Engineer: This site on the sulfurtransferase TusC from Kushneria mixes acidic and basic side chains with exposed hydrophobic ones. How does an antibody Fv pair with those charges while covering the greasy surface between them?

The target is: MESKSILVVVRHPPHGSSWVREGLETALVGAALGQPPNLLFSGDGILALLAHQQRGALGQKGSAAMLEGLSLYDIEPLWYDRHSLEARGLDASQLIPGCQQASTADMIARHDVVMSF

The starting design is: VH: QVQLVQSGAEVKKPGASVKVSCKVSGYKYVKPDIHWVRQAPGKGLEWMGGFNPKNGTAIYAQKFQGRVTMTEDTSTDTAYMELSSLRSEDTAVYYCATEFVYDSDLPTFDPWGQGTLVTVSS VL: QSVVTQPPSVSAAPGQKVTISCSGSSSNSGKLYFSWYQQLPGTAPKLLIYDNKQRPSGIPDRFSGSKSGTSATLGITGLQTGDEADYYCGTSDSSLNFVVFGGGTKLTVL

Predicted structure:
């Protein structure tokens, strides 16, 4: 039985909802089952990767701690969408360590299973 | 982490073909696109084309269209570049390299294989 | 179609700064993106800079990249004798889906 490549896409901002946390939990469940996904932050989801926002407490029950631990579960690098970063006037130097740029369209095209949050 | 190991040097006569191999290992989930770049002695780098292992398609530089074929053996994770109708001008080191990012607007290459010298002489 | 131009050589003393230029052209419908590669004598190329200014992990910050229009610049500060190599820019046009390399620049550290 061939393993399927899994992409988890986080598109919603880190504050005001549980979408980021749900995406991270889904990725961790995949890793626990021996299928660690690639994890891509796109759209407003890239705000979860900002170094200063990761330290914020608003609406972030455990999300910052989850991000810190992802590499231990073989979920690395933290992929981010180049276009989403540019559209928001952000620079890669503002992101936490361990991030790598990609294109959402190209990531989706190269994975068998895609889940969006 | 990704590693590329290429086949050994080859000597060919004009008009022959050569098939260079590139074994890919160390990728996690998604096999990276494989590109081929050559470098004639004392000259610069020349992109020959790229191969997408997900859909099995290749894109070739116009200069090589009709003479080059890029393929893969999925059972061994080995990419191949075959160049036909060899001329003395095809004498070069042939590199395979992986696409560094998942972004087709930005084809960039890291890591590279060690290179394969192909010498075409009569 | 695309001609990508680099100076054939540059030189500077250890500890100094050097810049290497790269000039290309873009299609009517696309943007031009630049990458930079270092090739030490007898070795395969190594990626230094992608997407105009981004450094892969492990590349020290004394290597920098910038873009202005259809031109790009690689900057190297704190020159070391181990930096003596050939440097290539690679260009891509977002509409054309392939790469054109410059002719390379030989850096000599005197």
């Amino acid at each position: 039985m061939e393993s399927k490549s899994i992409l988890v896409v986080v598109r919603h901002p880190p504050h005001g909802s549980s979408w980021v946390r749900e995406g991270l939990e889904t990725a961790l469940v995949g890793a626990a089952l021996g299928q660690p996904p690639n994890l891509l932050f796109s759209g407003d989801g890239i705000l979860a990767l900002l170094a200063h926002q990761q330290r914020g407490a608003l609406g972030q029950k455990g999300s910052a701690a989850m991000l810190e631990g992802l590499s231990l579960y073989d979920i690395e690098p933290l992929w981010y969408d180049r276009h989403s970063l540019e559209a928001r006037g952000l620079d890669a130097s503002q992101l936490i360590p361990g991030c790598q740029q990609a294109s959402t369209a190209d990531m989706i095209a190269r994975h068998d299973v895609v889940m969006s949050f | 982490q990704v590693q590329l190991v290429q086949s050994g040097a080859e000597v060919k006569k004009p008009g022959a073909s050569v098939k260079v191999s590139c074994k890919v290992s160390g990728y996690k989930y998604v096999k990276p696109d494989i590109h081929w770049v050559r470098q004639a002695p004392g000259k610069g780098l020349e992109w020959m084309g790229g191969f997408n292992p997900k859909n099995g398609t290749a894109i070739y530089a116009q200069k090589f269209q009709g003479r080059v074929t890029m393929t893969e053996d999925t059972s061994t994770d080995t990419a191949y570049m075959e160049l036909s109708s060899l001329r003395s001008e095809d004498t070069a080191v042939y590199y395979c390299a992986t696409e560094f990012v998942y972004d087709s607007d930005l084809p960039t290459f890291d890591p590279w294989g060690q290179g394969t010298l192909v010498t075409v002489s009569s | 179609q695309s001609v990508v131009t680099q100076p054939p050589s540059v030189s500077a003393a250890p500890g100094q700064k050097v810049t290497i230029s790269c000039s290309g052209s873009s299609s009517n419908s696309g943007k031009l993106y630049f990458s930079w590669y270092q090739q030490l004598p007898g070795t395969a190329p190594k990626l230094l800079i992608y997407d105009n200014k981004q450094r892969p992990s492990g590349i020290p910050d004394r290597f920098s990249g910038s873009k202005s229009g259809t031109s790009a610049t690689l900057g190297i500060t704190g020159l070391q004798t181990g930096d003596e190599a050939d440097y290539y820019c690679g260009t891509s046009d977002s509409s054309l889906n392939f790469v054109v390399f410059g002719g390379g620049t030989k850096l000599t550290v005197l």

Analyst: Every structure and outcome here is computed, not measured. With each chain numbered sequentially, the third VH loop starts out against the target's Trp79, Arg82 and the stretch from Gln100 to Arg110, flanked by other VH and VL loops.

Engineer: What happens with VH Val101 to Thr and VH Tyr102 to Phe?

Analyst: Predicted affinity rises, and this becomes the working design. Phe102 keeps tyrosine's packing on the target's Trp79, Met107 and Arg110 and its backbone hydrogen bond with Ser103, and adds contact with Asp106. Thr101, like valine, only grazes the target. The largely hydrophobic patch may have no use for a hydroxyl, but either mutation could be responsible.

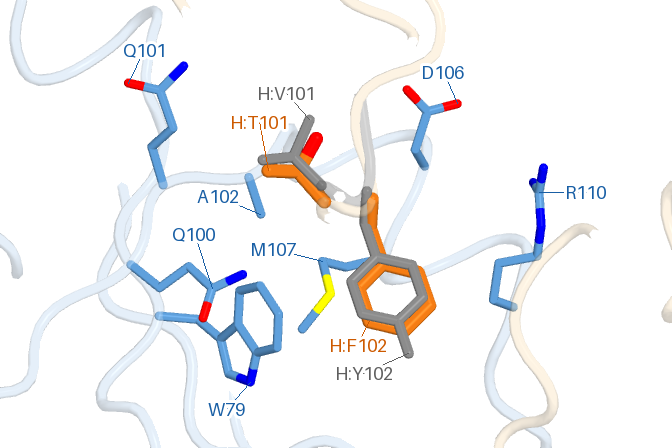
VH Val101 to Thr and Tyr102 to Phe near the target's Trp79 and Met107, with old side chains gray, new ones orange and target residues blue. The close-ups each come from a single predicted structure, whose polar contacts are dashed; a bond that most other predictions lack is treated as absent in the text.

Engineer: And VH Phe102 to Thr with VH Ser104 to Val?

Analyst: Predicted affinity falls sharply, and no reliable binding arrangement emerges. Threonine is probably too small to replace the ring, and valine lacks the hydroxyl that serine offers the target's Asp106. Either loss might suffice.

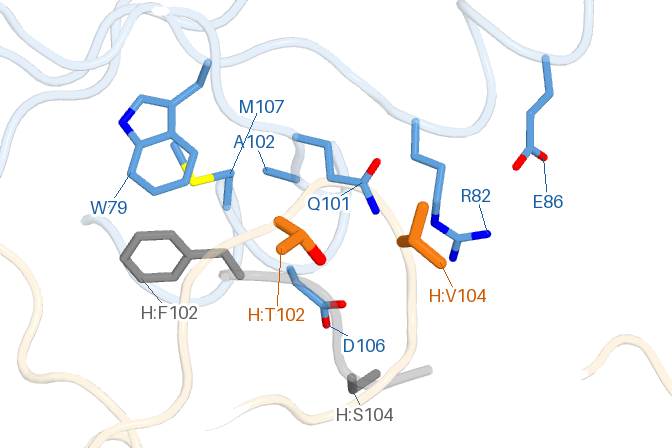
VH Phe102 to Thr and Ser104 to Val, overlaid on the earlier pose, with the target's Trp79, Asp106 and Met107.

Engineer: What about VH Phe100 to Ser with VH Asp105 to Glu?

Analyst: The pair is computed to be strongly unfavorable, leaving the placement uncertain. In the working design, Phe100 rests on the target's Gln100 and hydrogen-bonds to it through the backbone, while Asp105 pairs with Arg82. Glutamate preserves the charge, so I suspect the lost ring.

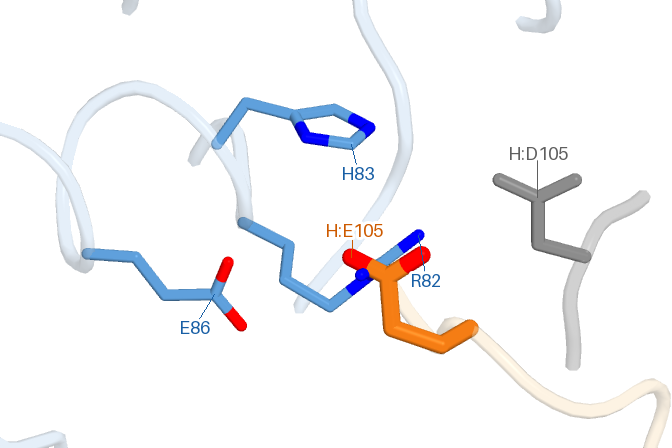
VH Asp105 to Glu, overlaid on the earlier pose, with the target's Arg82, His83 and Glu86.

Engineer: How does VH Phe102 to Leu fare alongside VL Tyr33 to Arg?

Analyst: Predicted affinity is about the same, so the working design stands. Leucine holds the target's Trp79, Met107 and Ser103 but gives up Asp106 and Arg110. VL Arg33 gains a salt bridge with the target's Glu86, yet sits near the like-charged Arg82, which tyrosine only brushed. Gains and losses may cancel.

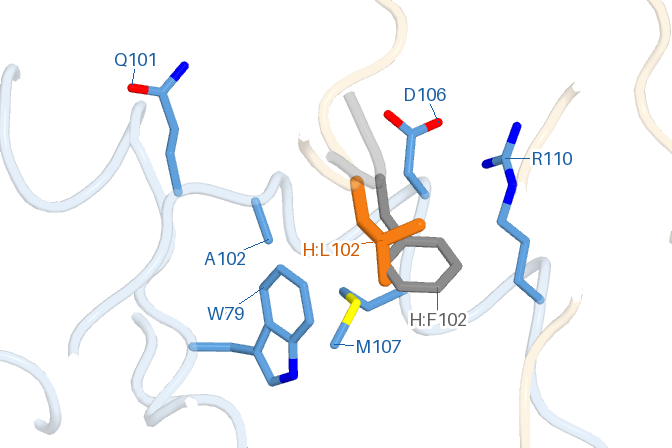
VH Phe102 to Leu beside the target's Trp79, Met107 and Arg110.

Engineer: And VL Asp51 to Glu?

Analyst: Predicted affinity holds level, and aspartate stays. Glutamate still lies against the target's Gln101 and escapes the nearby negative charge of Glu86, but loses the hydrogen bond to Gln101, apparently an even trade.

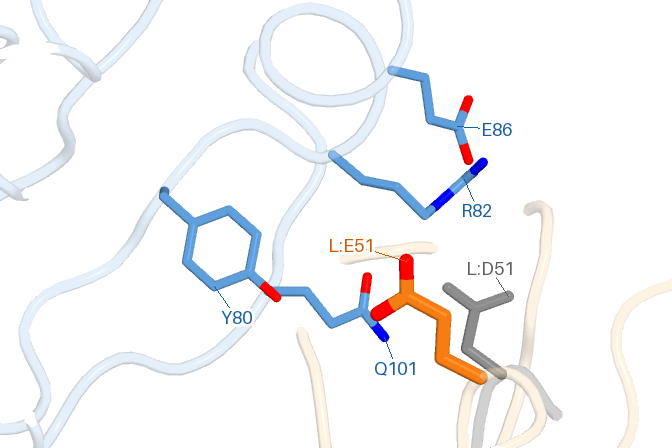
VL Asp51 to Glu near the target's Glu86 and Gln101.

Engineer: What does VH Asp103 to His do?

Analyst: The variant is predicted to bind far worse, with no dependable pose. Aspartate forms a salt bridge with the target's Arg82 and contacts Ala102 and Ser103. Histidine removes a like charge near the target's Asp106, but forfeiting the salt bridge presumably costs much more.

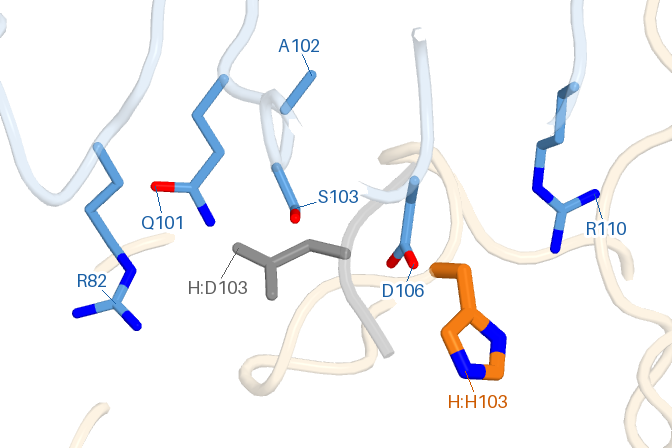
VH Asp103 to His among the target's Arg82, Ser103 and Asp106.

Engineer: What about VH Phe100 to Thr?

Analyst: Predicted affinity decreases steeply, and the complex cannot be placed with confidence. Threonine could still make the backbone hydrogen bond to the target's Gln100, so the ring probably matters, through packing or by shaping the loop. That also fits the serine variant.

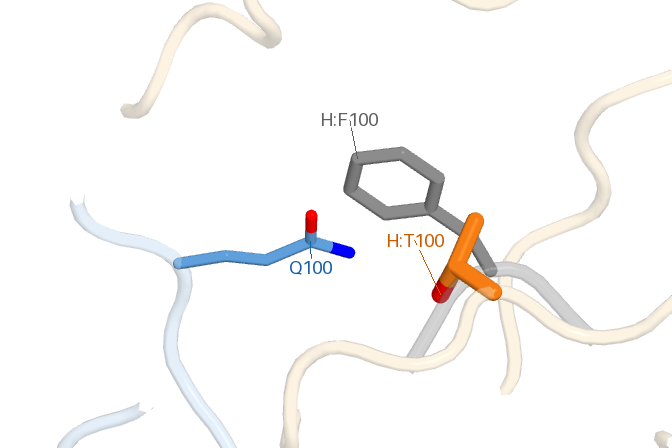
VH Phe100 to Thr, overlaid on the earlier pose, with the target's Gln100.

Engineer: Suppose we take VH Asp33 to Asn and VH Thr101 to Val?

Analyst: That is computed to be unfavorable. The salt bridge from VH Asp33 to the target's Arg110 becomes a hydrogen bond, although VH Glu99 picks up the pairing. Val101 loses a faint touch on the target's Trp79. The missing charge is a plausible cause, but the reversion may contribute.

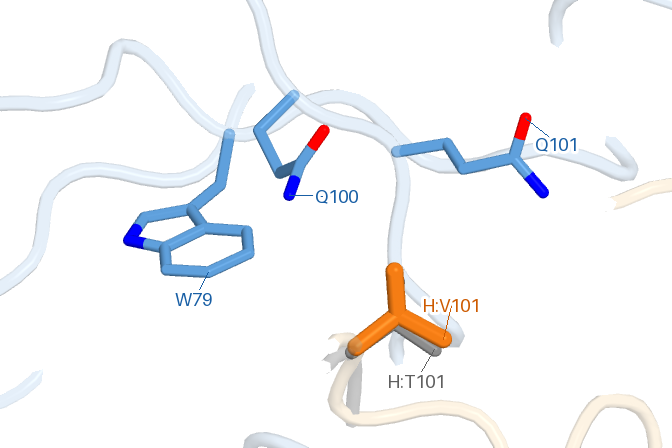
VH Thr101 to Val near the target's Trp79, Gln100 and Gln101.

Engineer: How about VH Asp105 to Glu with VL Phe98 to Thr?

Analyst: Predicted affinity increases, and both mutations join the working design. Glutamate keeps the salt bridge with the target's Arg82 and, perhaps through its longer reach, hydrogen-bonds to His83. VL position 98 makes no stable target contact either way, though an indirect effect remains possible.

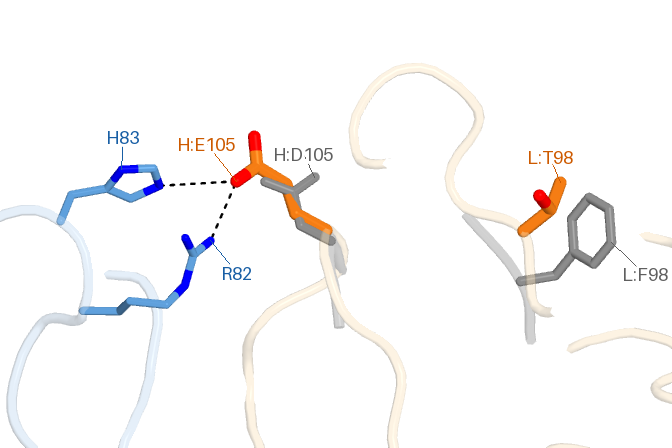
VH Asp105 to Glu and VL Phe98 to Thr, with the target's Arg82 and His83.

Engineer: And VH Leu106 to Asn?

Analyst: It is predicted to bind better, and the working design takes it on. Leucine lay against the target's Arg82, whereas asparagine hardly reaches it. Elsewhere, VH Phe102 gains the target's Asp106 and His111, and VH Asp103 hydrogen-bonds to Gln101, while a few contacts go, including VH Lys28's salt bridge with Glu76. The benefit may come from the loop settling differently.

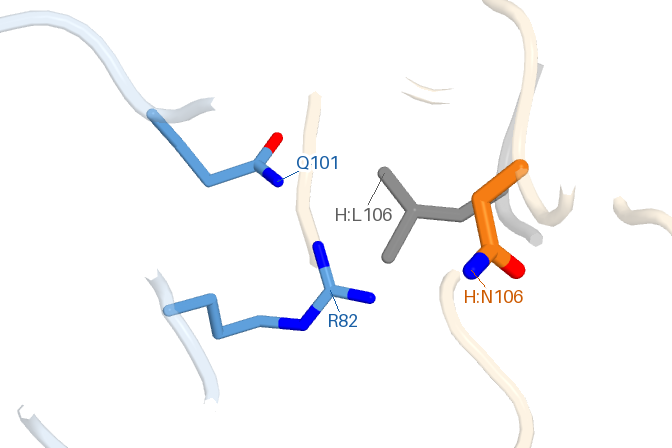
VH Leu106 to Asn near the target's Arg82 and Gln101.

Engineer: What follows from VH Asp103 to Leu?

Analyst: Predicted affinity falls a long way, with no trustworthy pose. Leucine can neither pair with the target's Arg82 nor hydrogen-bond to Gln101 through its side chain. As with histidine, the carboxylate seems to be what is missed.

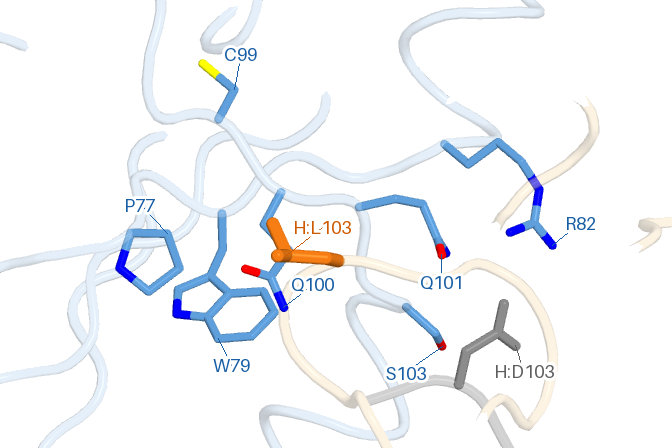
VH Asp103 to Leu, overlaid on the earlier pose, with the target's Arg82, Gln101 and Ser103.

Engineer: What of VH Val30 to Leu with VL Ser29 to Ile?

Analyst: Together they are computed to be highly unfavorable. Leu30 keeps valine's contact with the target's His111 and adds Ser5, but VH Phe102 loses Asp106 and His111. VL position 29 has no lasting target contact before or after. Extra bulk may shift the fit, though the contacts hardly explain so large a drop.

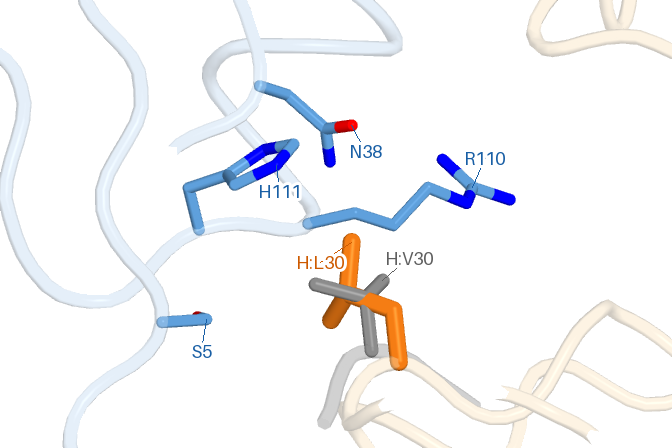
VH Val30 to Leu beside the target's Ser5 and His111.

Engineer: And VL Tyr33 to Leu with VL Tyr50 to Ala?

Analyst: Predicted affinity decreases. Leu33 still covers the target's Arg82 but cannot make tyrosine's hydrogen bond to Glu86. Ala50, in the framework, loses light contacts with the target's Cys99, Gln100 and Gln101. VL Asp51 also loses a salt bridge with Arg82 as VH Glu105 regains one. Either tyrosine could account for the decline.

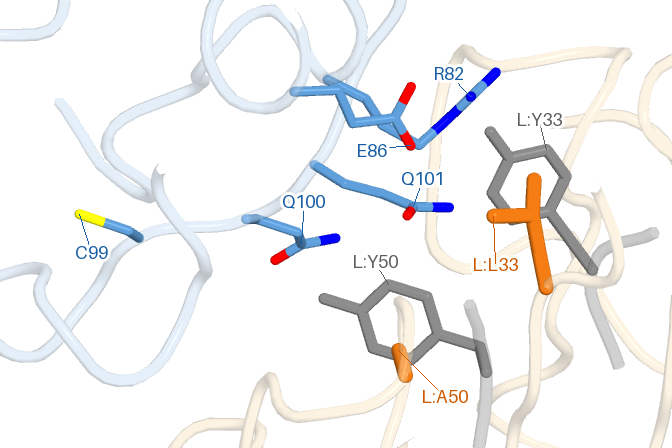
VL Tyr33 to Leu and Tyr50 to Ala, with the target's Arg82, Glu86 and Gln100.

Engineer: What about VH Asp103 to Glu with VL Tyr50 to Asn?

Analyst: This variant is predicted to bind much worse. Glutamate retains the charge but only skims the target's Arg82 and Gln101, losing both salt bridge and hydrogen bond. Asn50 makes no persistent contact, and VH Phe100 loses its hydrogen bond to the target's Gln100. Length seems to matter at VH position 103, though the VL mutation may share the blame.

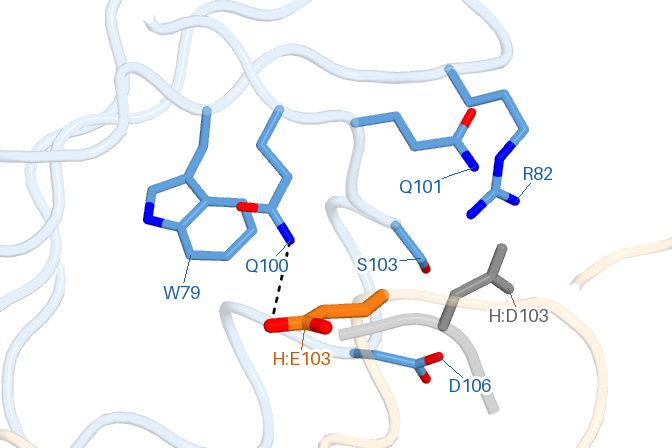
VH Asp103 to Glu near the target's Arg82, Gln101 and Asp106.

Engineer: Which design comes out best overall?

Analyst: The one carrying VH Thr101, Phe102, Glu105 and Asn106 with VL Thr98. It is predicted to bind far better than the start, with a confidently modelled interface.

Its sequence is: VH: QVQLVQSGAEVKKPGASVKVSCKVSGYKYVKPDIHWVRQAPGKGLEWMGGFNPKNGTAIYAQKFQGRVTMTEDTSTDTAYMELSSLRSEDTAVYYCATEFTFDSENPTFDPWGQGTLVTVSS VL: QSVVTQPPSVSAAPGQKVTISCSGSSSNSGKLYFSWYQQLPGTAPKLLIYDNKQRPSGIPDRFSGSKSGTSATLGITGLQTGDEADYYCGTSDSSLNTVVFGGGTKLTVL

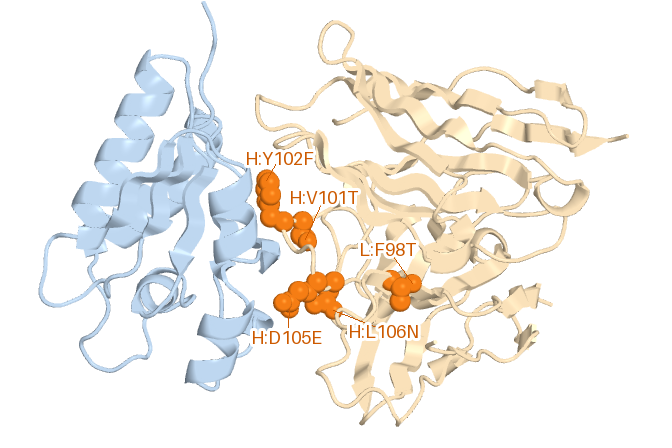
The whole final complex, with the target pale blue, the binder pale orange and side chains that differ from the start as orange spheres.

Engineer: So what does this target want from a binder?

Analyst: The predictions favor an interface centered on the third VH loop: a ring at VH 100 against the target's Gln100, a large hydrophobic side chain at VH 102 over Trp79 and Met107, and aspartate at VH 103 for Arg82 and Gln101. Asparagine is preferred to leucine at VH 106.

With less certainty, because these positions changed only in pairs, they favor VH Ser104 for the target's Asp106, VH Asp33 for Arg110, glutamate at VH 105, a compact VH Val30, and tyrosines at VL 33 and 50. They argue against small polar residues at VH 100 or 102, and against replacing VH Asp103, probably even with glutamate.